# Pairing a minibinder with a Chryseobacterium receiver domain

An exposed β-strand edge offers hydrogen bonds that water can also supply. To compete, a binder must match that backbone while accommodating the neighboring side chains. Here the edge lay between a largely nonpolar patch and a charged helix on a response regulator receiver domain-containing protein from Chryseobacterium. All structures and binding changes below were computed, and none was confirmed by measurement.

Target sequence: MKCIIVNDDSEMRKTIGKLIGHSRGMKLLSVFNSTSEAALFLRDNCVDLVFFDIQMYDVKNLEFIQNISERTFVIYIPEFSPFVNTTKKPQLEQLSESTIAKRFKKGVDEARIFLKLIKKEKPDILDDYFVI

Starting binder, 85 residues: MKKKKKKKKVFKAVDEDEKNGKVVTIDAYLDPDDDDDNIYLLPITVYKKDKDGKLTKIFEKPILILGDIDDEDIEKFAEFLVQKN

Computed backbone of the complex, before any changes:
């Protein structure tokens, strides 16, 4: 599973990077601190998973998300709320390392389920993924 | 059958720009088996509305949230998607 990190905060990048490095079947292709650089990379490279940090409160960041392939899974890692006035502190300072690691594992497991469905079932992928 | 994970829809955001003929819907789900409240924003679906009121799907994207996010955040995301396109 090939992934990238798009994040402008070095602490979150380090944490996610370490977790990727300890995860079997994951390959970190590159790390970007801007959506513009990431968008250029995504034009030329197949990426299965994007870790996206929402500290980037910019209309360009929303445009980046919209233009990511439908076959690419996106994991949002909030430092702050993307769309409202944020709390006083980044979420990383509020979450323990064990909580971050648990949520990371959950996200990776969900990404694997999604990517298997893409290979098997093409027309109703989202219905199968979100069956209630 | 293929029911591996049951996710419960807990919120739906809909925003419409009648002037530009665009409708955005976002369905928010929780995994009731997870003791941590991780929210999925899926499907994020954007429609274009023609003169006759017919909706044509433009795109659909899966996003998973690894943090605390509330209904206002989801509504703002829908608003941004409507205004941007």
């Amino acid at each position: 599973m090939k992934c990238i990190i798009v994040n402008d905060d070095s602490e979150m990048r380090k944490t996610i990077g370490k977790l990727i490095g300890h995860s079997r079947g994951m390959k970190l292709l590159s790390v970007f601190n801007s959506t513009s650089e990431a968008a250029l990379f995504l034009r030329d490279n197949c990426v299965d998973l994007v870790f996206f940090d929402i500290q980037m409160y910019d209309v360009k960041n929303l445009e980046f998300i919209q233009n990511i392939s439908e076959r690419t899974f996106v994991i949002y890692i909030p430092e702050f709320s993307p769309f409202v006035n944020t709390t006083k502190k980044p979420q990383l300072e509020q979450l323990s390392e064990s909580t971050i690691a648990k949520r990371f594992k959950k996200g990776v497991d969900e990404a694997r389920i999604f990517l298997k469905l893409i290979k098997k079932e093409k027309p109703d992928i989202l219905d199968d993924y979100f069956v209630i | 059958m293929k029911k591996k994970k049951k996710k419960k829809k807990v919120f739906k955001a809909v925003d419409e720009d009648e002037k530009n003929g665009k409708v955005v819907t976002i369905d928010a789900y929780l995994d009731p088996d997870d003791d941590d409240d991780n929210i999925y924003l899926l499907p994020i679906t954007v429609y274009k509305k023609d003169k006759d009121g017919k909706l044509t799907k433009i795109f659909e994207k899966p996003i998973l949230i690894l943090g605390d996010i509330d209904d206002e955040d989801i509504e703002k995301f829908a608003e941004f998607l409507v205004q941007k396109n």

The binder's fourth strand paired with target V74 and Y76, and its helix covered target L62 and F83. Each round altered the parent, the best design up to that point.

## 1. Y40->Q

With Y40->Q in place, the binder was predicted to bind about as well as the parent, which was kept. Neither side chain held a steady target contact from this third-strand position. Elsewhere, binder K7 lost its salt bridge to target E110 and binder L41 reached target Y129, with no apparent net effect.

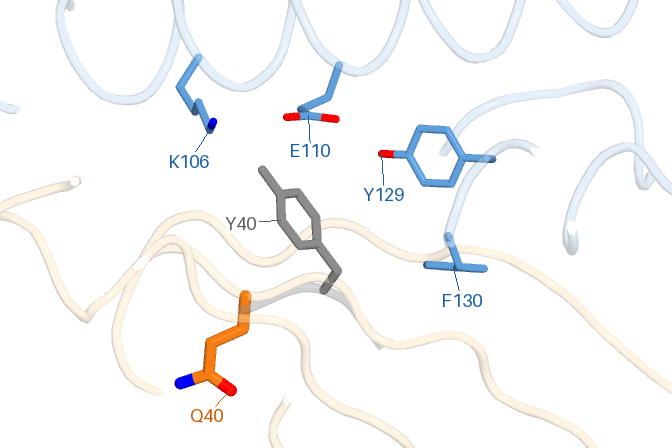
Y40->Q with target K106, E110, Y129 and F130, showing the old side chain in gray, the new one in orange and target residues in blue. Each close-up shows one of several predicted models, with close polar atoms joined by dashes; some don't hold up in repeat predictions, and the text doesn't count them.

## 2. K7->Q

Taken on its own, K7->Q appeared neutral for predicted binding and was not adopted. The loop lysine had formed a salt bridge with target E110 and rested against Y129 and F130, whereas glutamine made no lasting contact. Exposed ion pairs often barely repay the cost of shedding water, which may explain the tolerance.

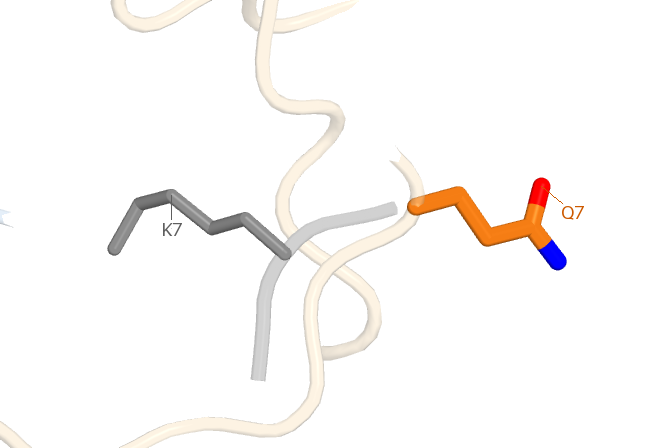
K7->Q, with the old binder laid onto the new pose and no target residue close enough to draw.

## 3. F80->M

Between the parent and the F80->M variant, the prediction favored neither, so the parent stayed. On the binder's helix, phenylalanine had touched target L62 and F83. Methionine kept L62 and exchanged F83 for Y57, suggesting that a flexible nonpolar chain could substitute for the ring.

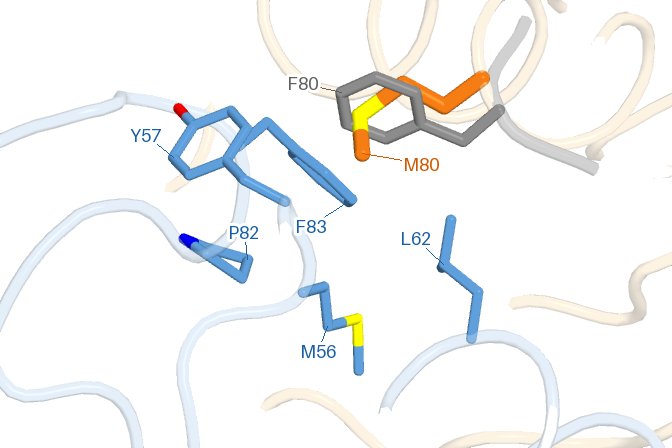
F80->M with target M56, Y57, L62, P82 and F83.

## 4. K2->N + L42->E + K61->N

Introducing K2->N + L42->E + K61->N lowered predicted binding, and the set was discarded. Binder K2 and L42 had lacked steady target contacts, but fourth-strand K61 had hydrogen-bonded to the backbone of target I68 and S69. The variant could not be placed reliably. Shorter asparagine may have failed to reach that backbone, or glutamate may have unsettled the third strand; the replacements were not separated.

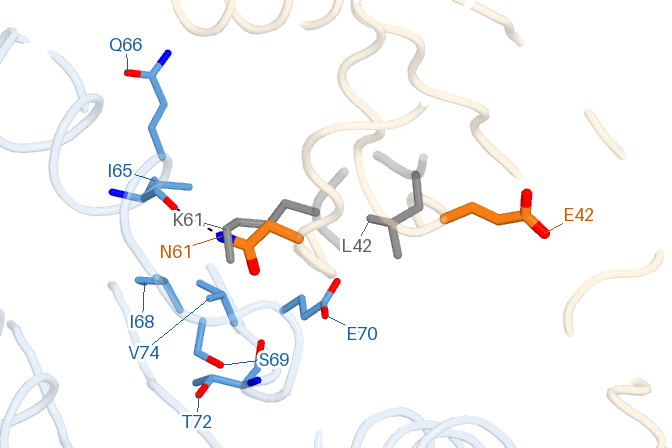
K61->N and L42->E with target I65, Q66, I68, S69, E70, T72 and V74.

## 5. K76->G

The K76->G variant's modelled grip was tighter than before, and it became the parent. The helix lysine had leaned on target F83, while glycine only grazed Y57. Binder I65 now met F83, binder L41 met F130, and binder L66 gained a backbone hydrogen bond to target R103. Removing a long, charged chain beside an aromatic patch may have let the surfaces settle together, despite glycine's usual cost to a helix.

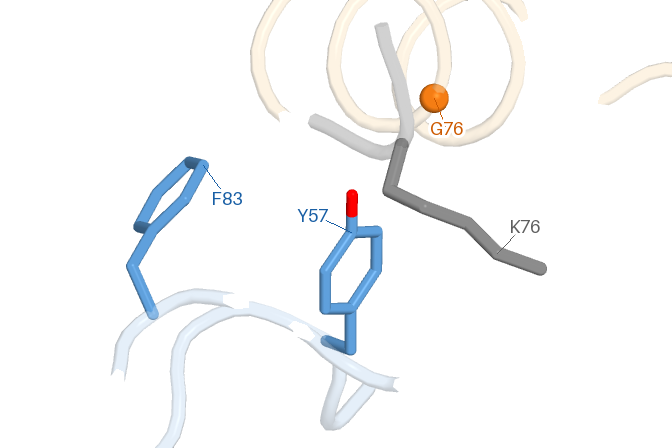
K76->G with target Y57 and F83.

## 6. I39->V

The binder bearing I39->V underperformed the parent in the prediction and was dropped. Third-strand isoleucine had lain against target K106, whose hydrocarbon stem offers nonpolar surface. Valine is one carbon shorter and might have covered it less well, but the variant's position was too uncertain to show this.

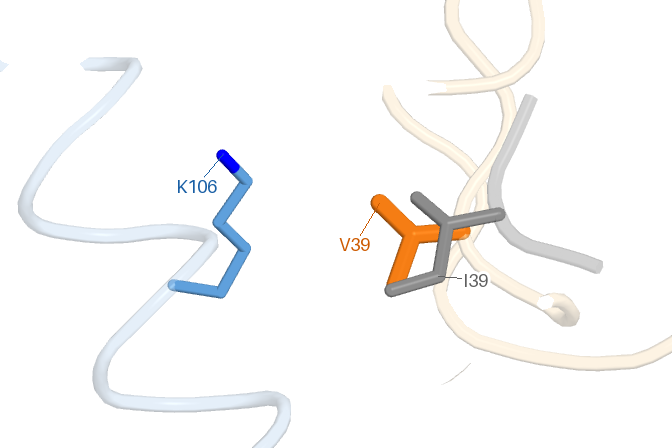
I39->V with target K106.

## 7. K5->F + P43->Y + I65->E

With K5->F + P43->Y + I65->E in place, the binder was predicted to bind far worse, and the parent stood. Binder K5 had sat near the like charge of target K106, P43 against target F130, and I65 against target Y76, P78 and F83. No dependable pose emerged. Burying glutamate among those rings would be costly, although either new aromatic residue could also have contributed.

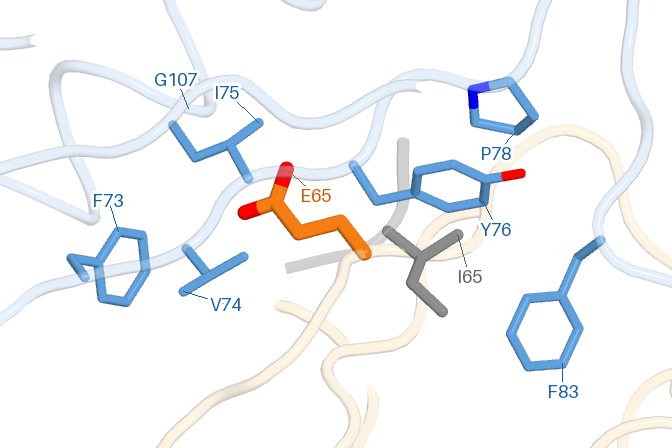
I65->E, laid onto the parent's pose, with nearby target residues including Y76, P78 and F83.

## 8. F77->M

By itself, F77->M appeared to leave computed binding unchanged and was not retained. This helix phenylalanine had contacted target M56, L62 and F83, with a backbone hydrogen bond to Y57. Methionine kept only M56, and binder I65, I69 and D73 also lost F83. Those contacts seemed individually dispensable.

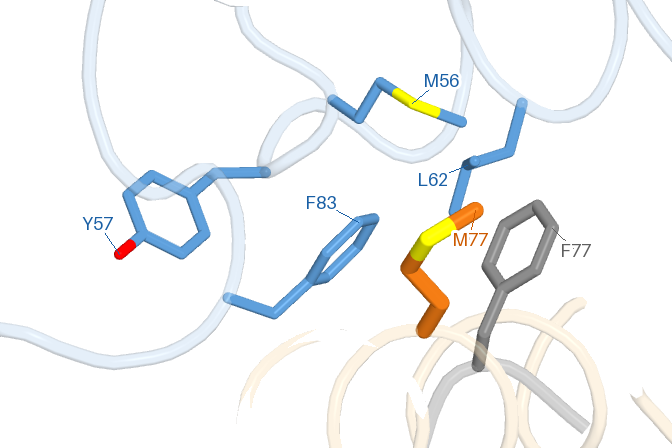
F77->M with target M56, Y57, L62 and F83.

## 9. K3->L

Neither the parent nor the K3->L variant was predicted to be the better binder, so the parent remained. Both residues in this N-terminal loop lacked steady target contacts, leaving leucine no evident surface to bury. A new salt bridge between binder D35 and target K102 brought no discernible advantage.

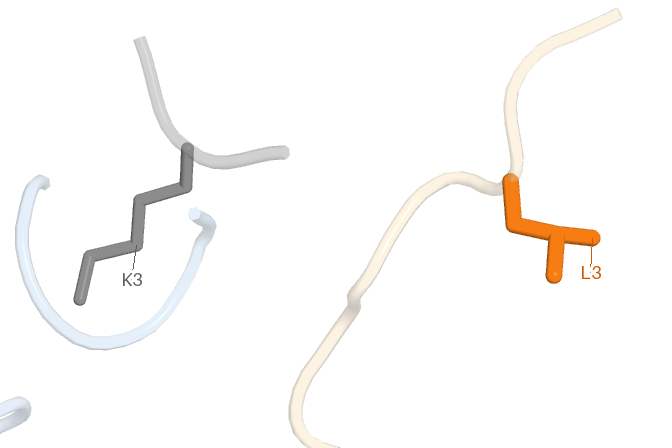
K3->L, with the old binder laid onto the new pose and no target residue within drawing range.

## 10. K3->I + K7->Y + I65->V

Introducing K3->I + K7->Y + I65->V greatly raised predicted binding, and all three were carried forward. Binder I3 brushed target Y129 and V131, where lysine had made no steady contact. Binder Y7 gave up the lysine's salt bridge and only skimmed target E110 and Y129. Binder V65, still nonpolar and suited to a strand, kept target Y76 and P78 but released F83.

The pose also shifted. Binder D31 lost its salt bridge to target K106, while D36 paired with target K102 and K106, and N38 hydrogen-bonded to K106. This rearrangement may have supplied the gain, but no single replacement could be credited.

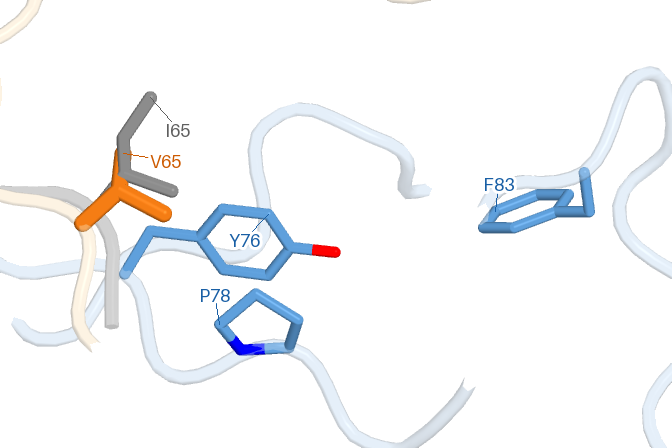
I65->V with target Y76, P78 and F83.

## 11. L66->V

The L66->V variant was modelled as holding the target more tightly, making it the new parent. This fourth-strand position kept its backbone pairing with target Y76 and its contact with R103, while trading G107 for K106. Binder L64 took up G107, and binder V46 and F59 reached target L62. The smaller, β-branched valine plausibly let the strand seat better against the target helix.

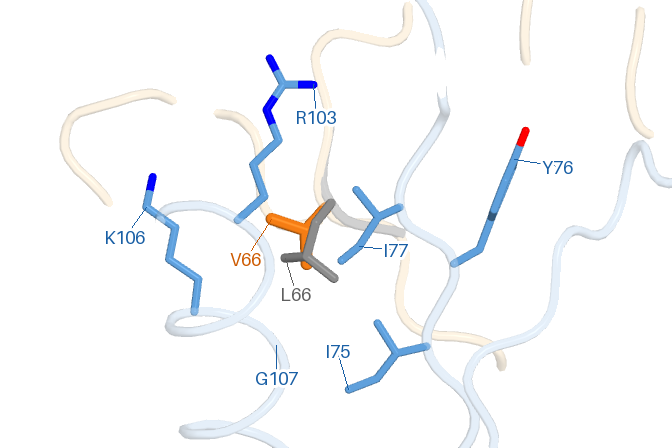
L66->V with target I75, Y76, I77, R103, K106 and G107.

## 12. F59->Y + P62->G + I69->P

The binder bearing F59->Y + P62->G + I69->P fell far below the parent in predicted binding and was set aside. The pose moved. At binder position 59, tyrosine kept target I65 and Q66 and added hydrogen bonds to the backbone of I65 and I68, but lost L62. Binder G62 lost proline's contact with target F130 and scarcely reached V74. Loop position 69 only grazed target P78, before and after. Lost nonpolar contact and altered backbone flexibility may have outweighed the new bonds, though the blame could not be divided.

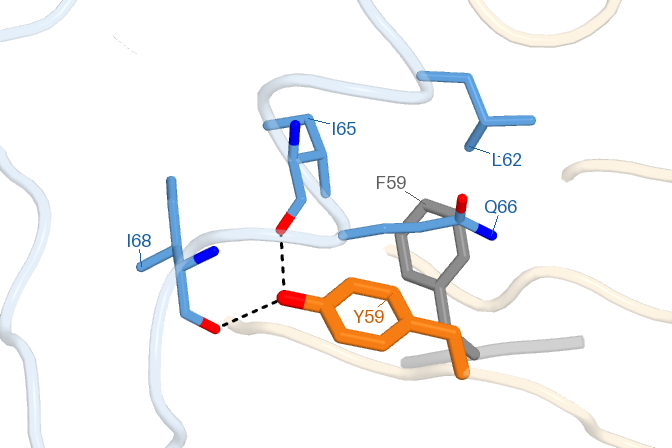
F59->Y with target L62, I65, Q66 and I68.

## 13. L64->A

With L64->A in place, the binder was expected to bind less well, and leucine was kept. Alanine preserved the backbone pairing with target V74 and Y76 and still touched F73, but no longer reached G107 or E110. Binder D34 and D36 also lost their contacts with target K106. Strand pairing apparently needed support from a side chain long enough to reach the helix.

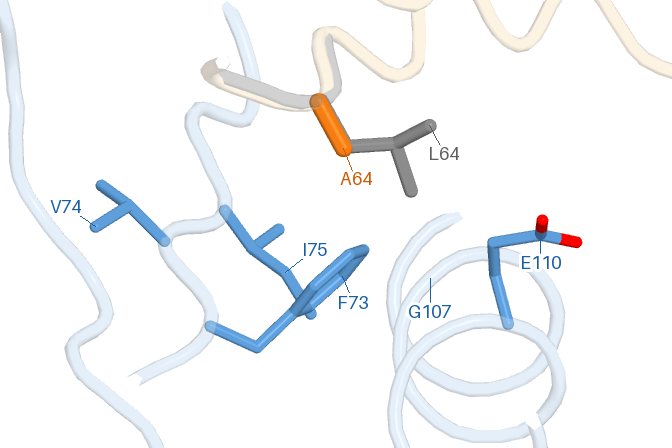
L64->A with target F73, V74, I75, G107 and E110.

## 14. P62->F

Taken alone, P62->F appeared to weaken computed binding and was rejected. Proline in the fourth strand had rested on target F130. Phenylalanine, despite its size, lost that contact and only brushed V74, as glycine had in round 12. Proline's compact ring or constrained backbone therefore seemed more useful than bulk.

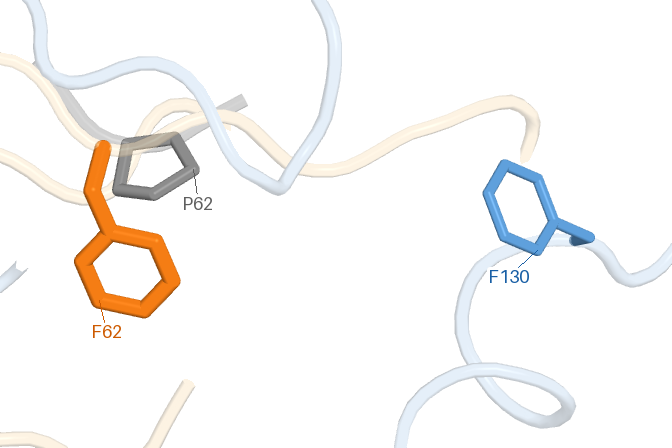
P62->F with target F130.

## 15. N20->S

The prediction placed the N20->S variant level with the parent, which was retained. Neither small polar residue engaged the target steadily from this loop. Binder N85 gained hydrogen bonds to the backbone of target N61 and L62, without evident benefit.

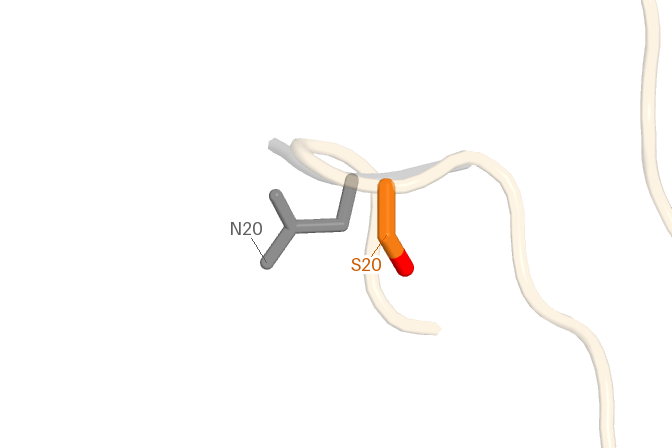
N20->S, with no target residue near enough to be drawn.

## 16. F77->L

Introducing F77->L left predicted binding essentially intact, and the parent was kept. In this parent's pose, the helix phenylalanine touched target I54, Q55 and Y76. Leucine lost Y76, while binder I69 and D73 gained target F83 and binder L81 gained I54. As in round 8, a nonpolar side chain seemed sufficient without an aromatic ring.

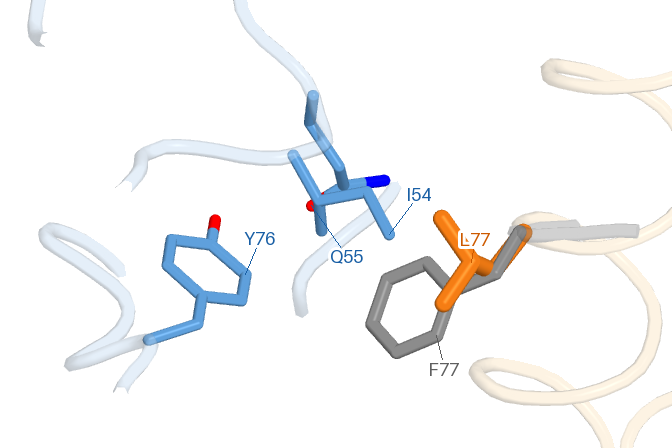
F77->L with target I54, Q55 and Y76.

## What the site favored

The best design came from round 11 and carried K3->I + K7->Y + I65->V + L66->V + K76->G. It was predicted to bind far better than the starting binder, with a confidently modelled interface.

Final sequence: MKIKKKYKKVFKAVDEDEKNGKVVTIDAYLDPDDDDDNIYLLPITVYKKDKDGKLTKIFEKPILVVGDIDDEDIEGFAEFLVQKN

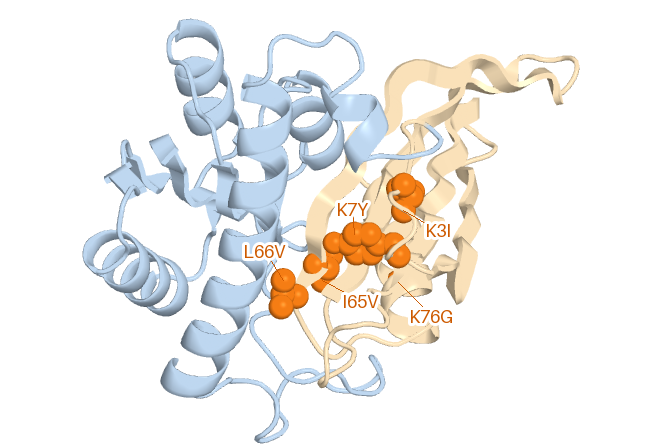
The final complex, with the target in pale blue, the binder in pale orange and side chains that differ from the start as orange spheres.

The predictions favored a binder strand paired with target V74 and Y76 and lined with closely fitting nonpolar residues: proline at 62 against target F130, leucine at 64 reaching the helix, and valines at 65 and 66. Isoleucine at binder 39 suited the stem of target K106. Around this core, binder D34, D36 and D68 met target K102, R103 and K106, and binder K61 reached the backbone of S69 and T72, although none of these polar residues was tested alone. On the binder's helix, glycine was preferred to lysine at 76, while 77 and 80 accepted nonaromatic hydrophobic residues.

The predictions argued against shortening binder I39 or L64 and against replacing P62. Less certainly, because they came only in combinations, they also discouraged a charge at binder 65, asparagine at 61 and tyrosine at 59.